Designing a nanobody against a bacterial glycoside hydrolase family 57 protein

The surface this nanobody covers is largely helical, with exposed hydrophobic side chains and several lysines and arginines nearby. It belongs to a bacterial glycoside hydrolase family 57 N-terminal domain-containing protein, possibly shown here only in part.

Target: MGFIKIKLKKRKDIVKFNFLYSLHQHLGWPRSDKYNPEQIYIYTTDDLFDINKKVLFRIKNWVSFDII

Starting nanobody: DVQLVESGGGLVNPGGSLRLSCAASGRTISNHVVGWFRQAPGKEREFVVAILPDGDTIDAVSLEGRFTISRDNAKNTVYLQINSLRPEDTAVYYCASQEVIYDDDYIELNTLIYWGQGTLVTVSS

Folding the sequences together gives this model.
Amino acid sequence: MGFIKIKLKKRKDIVKFNFLYSLHQHLGWPRSDKYNPEQIYIYTTDDLFDINKKVLFRIKNWVSFDII
Amino acid sequence: DVQLVESGGGLVNPGGSLRLSCAASGRTISNHVVGWFRQAPGKEREFVVAILPDGDTIDAVSLEGRFTISRDNAKNTVYLQINSLRPEDTAVYYCASQEVIYDDDYIELNTLIYWGQGTLVTVSS
């Protein structure tokens, strides 16, 4: 059990990111940070980390963000 | 409590165009992400295009820009313009909507998705 943290370049892209991530069958649970909502924590399991990284690289085609 | 009805499907020649409609009733969908999906015989349903409440759009990379989505909030309706139709575009096309939830601390999508019943597009060969 762990998480991947990302930071969106544009706060308005929260909805766009969540939609694109949801197209991939349940790889994790993205949650925005309470105080910095452009920072998203993706909670997932250790065995899904590599798949999540691949999905995130695909999502970069539509949304600008850094993995931090 | 949202009902979606697709229309505009039919038989069309290759290279033709169609405009599909997704009319919503029950509640307004102006704050929903609305997407179009399609399912060809024997294949899994695939994402085509979506429109966000702010008007931004998301296109599936493989569709070469032939699919354009638009929203008319006054009519509570979303449209899909399909150009340069090919036989591989033959499918049942579904619209789906999903409410965007705005909270004080975050923005998320409602897990509940409303689906229409679909409209058939057939491109003759």

All structures and binding changes here are computed predictions, not measurements. Numbering runs sequentially along each chain rather than by an antibody scheme. Each trial modifies the running best, initially the starting nanobody, and is compared with it. Substitutions are always in the binder, mostly in its binding loops, CDR1 to CDR3.

1. In CDR2, Asp56 forms a salt bridge with target Lys16 and lies near the like-charged Asp13; in CDR3, Asp105 rests against target Lys34. D56M/D105Q: keep or toss, going by predicted binding? Result: toss; it worsens sharply. No reliable pose emerges. Removing two acids beside lysines may cost electrostatic attraction, though neither substitution is tested alone.

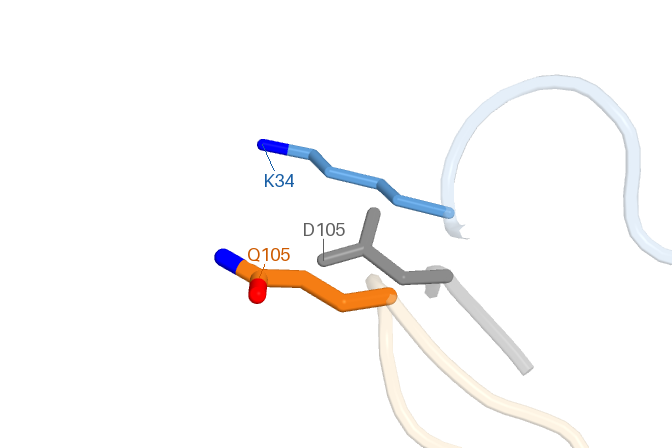
D105Q beside target Lys34, with the old side chain gray, the new one orange and target residues blue. In every panel, a dashed line is a polar contact in that particular model; some don't hold up in repeat predictions, and the text doesn't count them.

2. Leu52 in CDR2 lies against target Val15 and Lys16. Is predicted binding lost with L52I? Result: no, it is about the same, and Leu52 stays. Isoleucine keeps Val15 but lets go of Lys16, while binder Asp56 gains a salt bridge to target Lys12. Either hydrophobic isomer seems to fit.

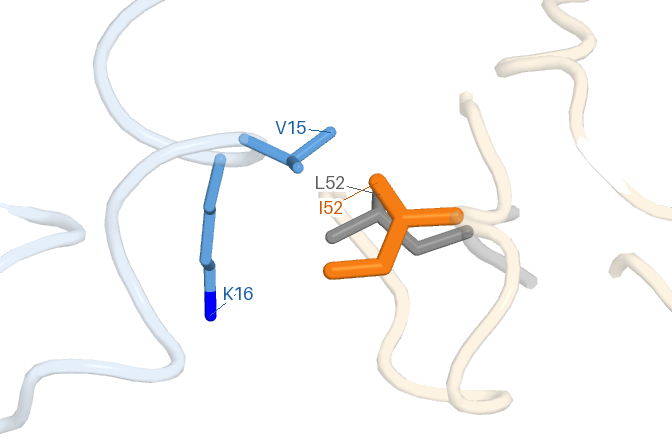
L52I with target Val15 and Lys16.

3. Glu108 in CDR3 forms a salt bridge with target Arg31. Does E108D reduce predicted binding? Result: no, it greatly increases it, giving a new running best. The shorter acid loses that bridge and only grazes target Asn18. However, binder Phe37 and Gln98 now reach target Phe19, and Leu109 reaches Ile14, although Phe47 leaves Phe19 and Leu23. The shorter side chain may let CDR3 settle better against the helix.

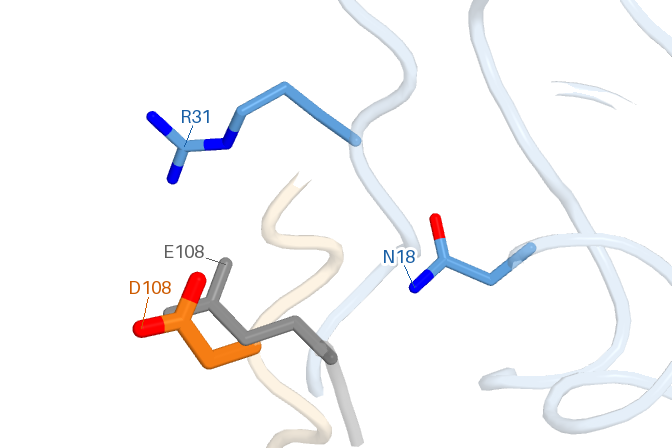
E108D with target Asn18 and Arg31.

4. Binder Asp56 still pairs with target Lys16, while Asp105 now only brushes Lys34. What does D56Y/D105L do to predicted binding? Result: it weakens it severely and is dropped. The complex has no dependable pose. As in trial 1, both acids are gone, and losing the Lys16 salt bridge is a plausible but unproven cause.

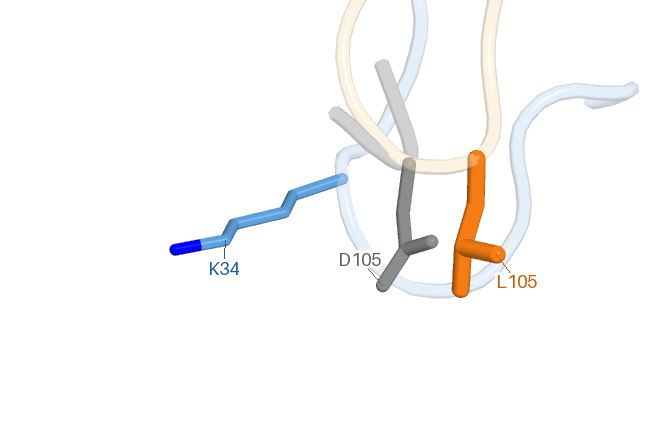
D105L beside target Lys34.

5. In CDR3, Asp105 skims target Lys34 and Ile107 touches Ile14. D105P/I107V: keep or toss, by the prediction? Result: keep; modelled binding improves, and this becomes the running best. Pro105 meets Lys34 and makes a backbone hydrogen bond to Ser32, which Val107 grazes. Binder Asp108 now forms a salt bridge with target Arg31, and Leu109 bonds backbone to backbone with Pro30. Proline may stiffen the loop helpfully, but the credit belongs to the pair. Evidently position 105 need not be acidic.

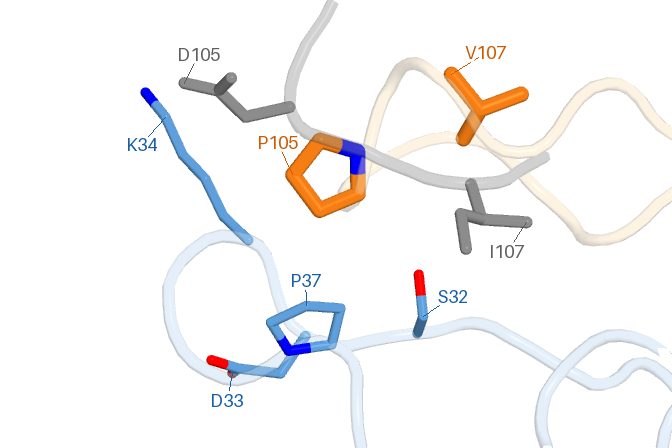
D105P/I107V with target Ser32, Asp33, Lys34 and Pro37, the old binder overlaid on the new pose.

6. Val100 in CDR3 sits against target Val15. Is predicted binding lost with V100N? Result: yes, it declines, so valine stays. Asparagine still touches Val15, but a polar amide probably suits that hydrophobic neighbour less. New hydrogen bonds to target Asn18 come at the expense of an existing one and of the Arg31 salt bridge.

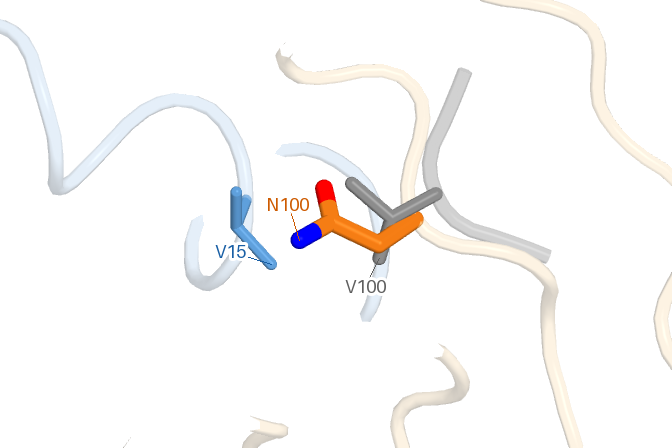
V100N against target Val15.

7. Val33 in CDR1 contacts target Phe19. Does V33S reduce predicted binding? Result: yes, and it is discarded. Serine still reaches Phe19, but likely offers the ring too little nonpolar surface. Binder Asp108 also trades target Arg31 for Trp29.

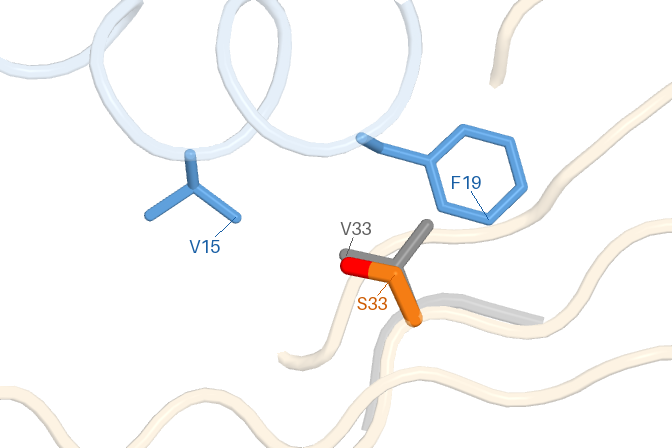
V33S with target Val15 and Phe19.

8. Ala50 in CDR2 also lies against target Phe19. What does A50W do to predicted binding? Result: it weakens it drastically, so alanine remains. No convincing pose is found. The bulky indole probably takes up the space that Phe19 needs.

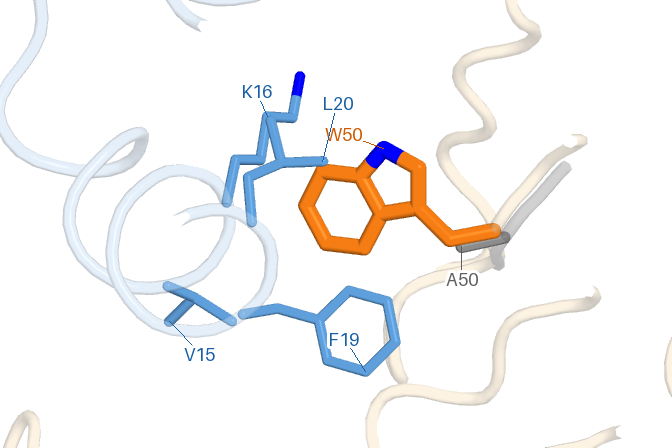
A50W among target Val15, Lys16, Phe19 and Leu20.

9. Binder Val33 touches target Phe19, and Tyr106 in CDR3 leans on Lys34. V33Y/Y106M: keep or toss, for predicted binding? Result: toss; it worsens greatly. The modelled pose is too uncertain to read. Tyrosine may crowd Phe19, methionine may poorly replace an aromatic ring, or both.

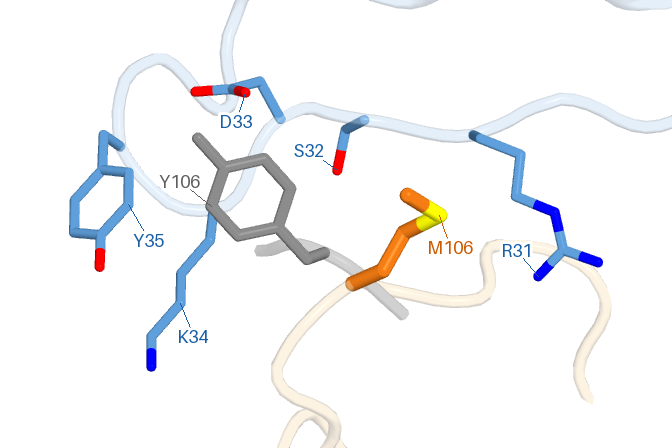
Y106M beside the target stretch from Arg31 to Tyr35.

10. Binder Tyr106 meets target Lys34, while Leu109 nestles among Ile14, Asn18, Pro30 and Ile40 and bonds to the Pro30 backbone. Is predicted binding lost with Y106E/L109V? Result: yes, it falls steeply, and the pair is dropped. Glu106 takes over the Arg31 salt bridge from Asp108 and bonds through its backbone to Ser32. Val109 retains only Asn18 and Pro30. Valine may underfill this hollow, though the missing tyrosine could matter too.

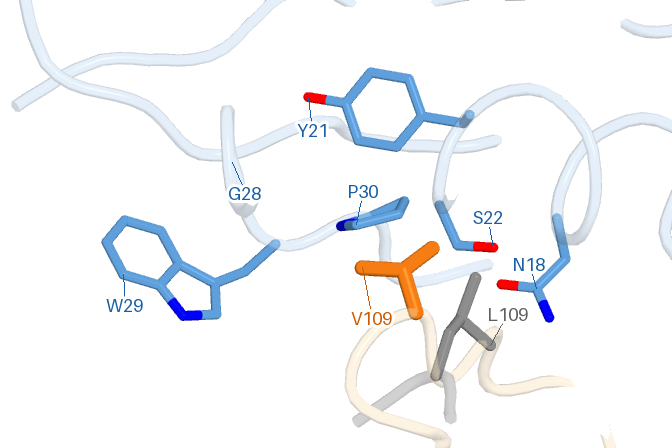
L109V with target Asn18, Tyr21, Ser22 and Gly28 to Pro30, the old binder overlaid on the new pose.

11. Gly35 in CDR1 lightly touches target Phe19, and binder Asp56 pairs with Lys16. Does G35T/D56N reduce predicted binding? Result: yes, so neither is kept. The pose shifts: Thr35 presses on Phe19, binder Phe37 and Gln98 lose that ring, and neutral Asn56 hardly reaches Lys16. Added bulk and lost charge are both plausible causes.

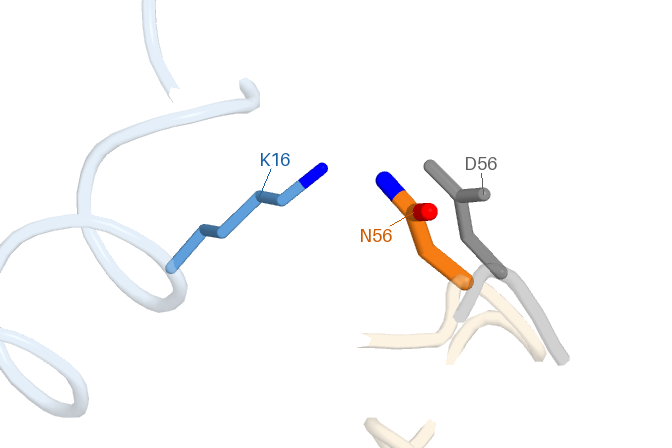
D56N beside target Lys16.

12. Binder Tyr106 still rests on target Lys34. What does Y106A do to predicted binding? Result: it weakens it, and tyrosine stays. Alanine merely grazes Ser32, and binder Asp108 loses Arg31. This single substitution suggests that the large side chain helps hold CDR3 against the target loop.

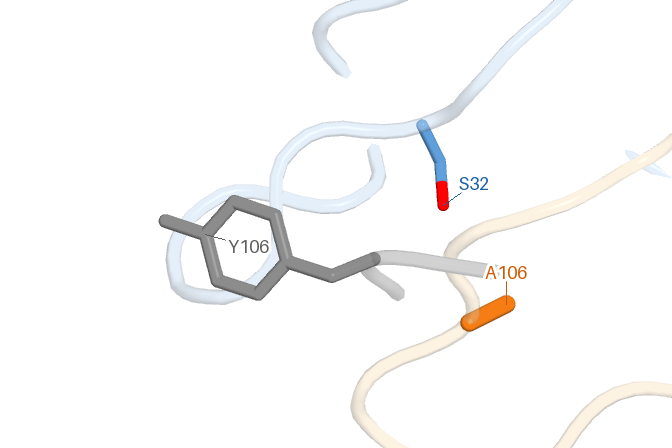
Y106A near target Ser32, the old binder overlaid on the new pose.

13. Binder Leu109 occupies the hollow formed by target Ile14, Asn18, Pro30 and Ile40. L109F: keep or toss, as modelled? Result: toss; predicted binding worsens sharply. Phenylalanine keeps those neighbours and adds Arg31 and Ser32, but the backbone hydrogen bond to Pro30 disappears. The ring may wedge the chains apart, so touching more need not mean fitting better.

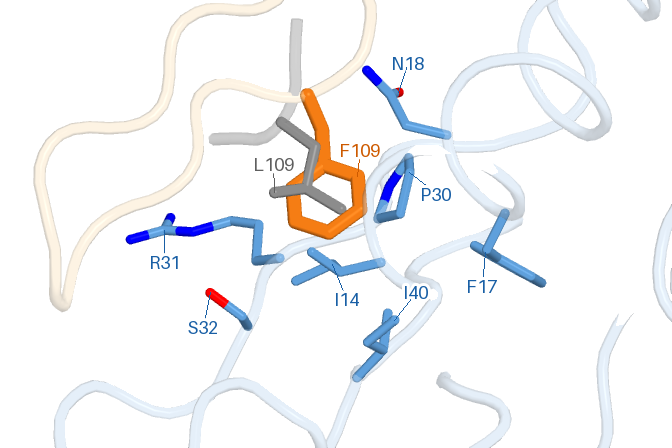
L109F among target Ile14, Phe17, Asn18, Pro30, Arg31, Ser32 and Ile40.

14. Ile58 in CDR2 contacts target Lys16, Leu20 and Trp62. Is predicted binding lost with I58V? Result: yes, it drops heavily, so isoleucine remains. Valine no longer reaches Leu20, and binder Asp108 loses Arg31. One missing carbon likely leaves a hydrophobic gap, although that hardly explains so large an effect.

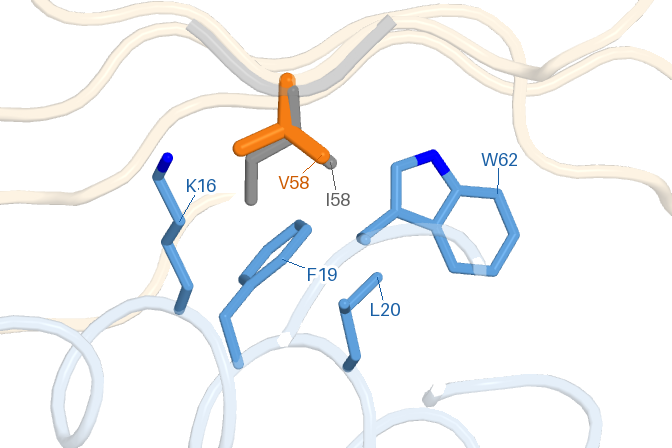
I58V with target Lys16, Phe19, Leu20 and Trp62.

15. Ile113 in CDR3 lies against target Ser22 and Leu23. Does I113L reduce predicted binding? Result: no, it holds about level, and the running best is unchanged. Leucine touches both more lightly, while framework Phe47 regains target Leu23, perhaps compensating.

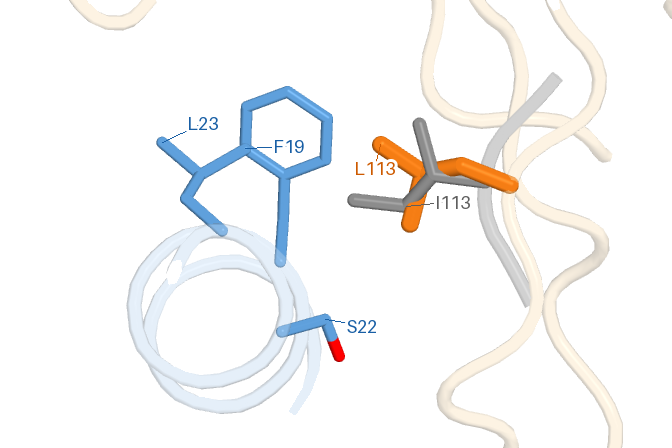
I113L with target Phe19, Ser22 and Leu23.

16. Glu99 and Asp104 in CDR3 make no lasting contact with the target. What does E99R/D104G do to predicted binding? Result: it strengthens it, and both are carried forward. Neither new residue steadily touches the target either. Binder Tyr106, however, gains target Ser32, Pro37 and a hydrogen bond to the Asp33 backbone, while the Arg31 salt bridge and Leu109's backbone bond to Pro30 vanish. The pair probably acts indirectly by reshaping the loop.

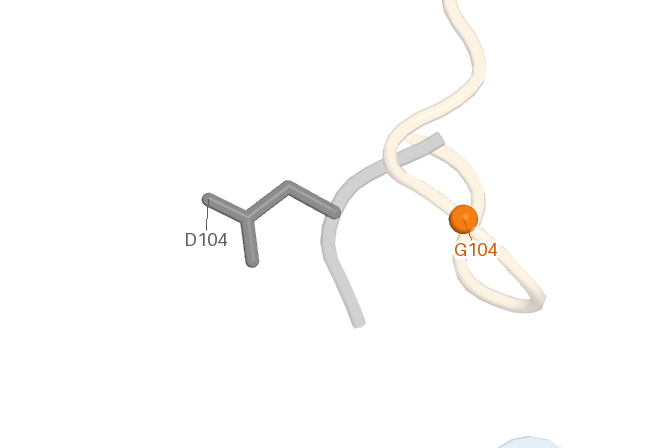
D104G, the old binder overlaid on the new pose, with no target residue close enough to draw.

The best design overall carries E99R/D104G/D105P/I107V/E108D, all in CDR3. Its modelled interface is confident, and it is predicted to bind far better than the starting nanobody.

Final nanobody: DVQLVESGGGLVNPGGSLRLSCAASGRTISNHVVGWFRQAPGKEREFVVAILPDGDTIDAVSLEGRFTISRDNAKNTVYLQINSLRPEDTAVYYCASQRVIYDGPYVDLNTLIYWGQGTLVTVSS

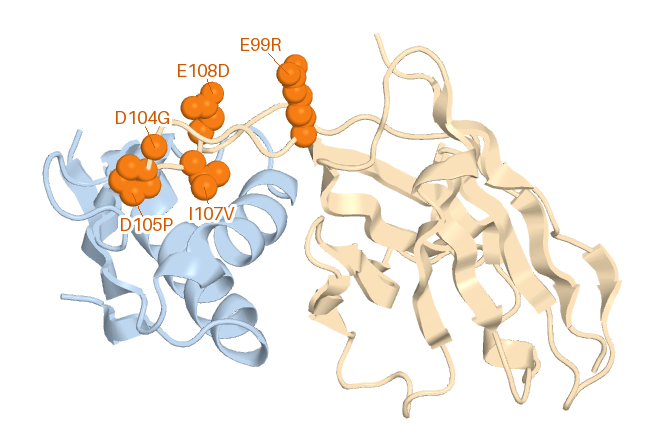
The final complex, target pale blue and binder pale orange, with side chains changed from the start as orange spheres.

The predictions favor a close hydrophobic fit along the target helix. Target Phe19 wants compact nonpolar neighbours, binder Val33 and Ala50, with Phe37 and Gln98 alongside. Target Val15 suits valine at binder position 100 and leucine or isoleucine at 52, while Leu20 and Trp62 suit isoleucine at 58. An acid at 56 facing target Lys16 looks worth keeping, although it is never changed alone.

In CDR3, the predictions favor leucine at 109 beside target Ile14 and Pro30, tyrosine at 106 along Ser32 to Pro37, and aspartate over glutamate at 108. Loop shape appears to matter more than any one bond, since the final design does without the Arg31 salt bridge. They disfavor bulky rings at 50 or 109, polar replacements at 33 or 100, and trimming the side chains at 58 or 106.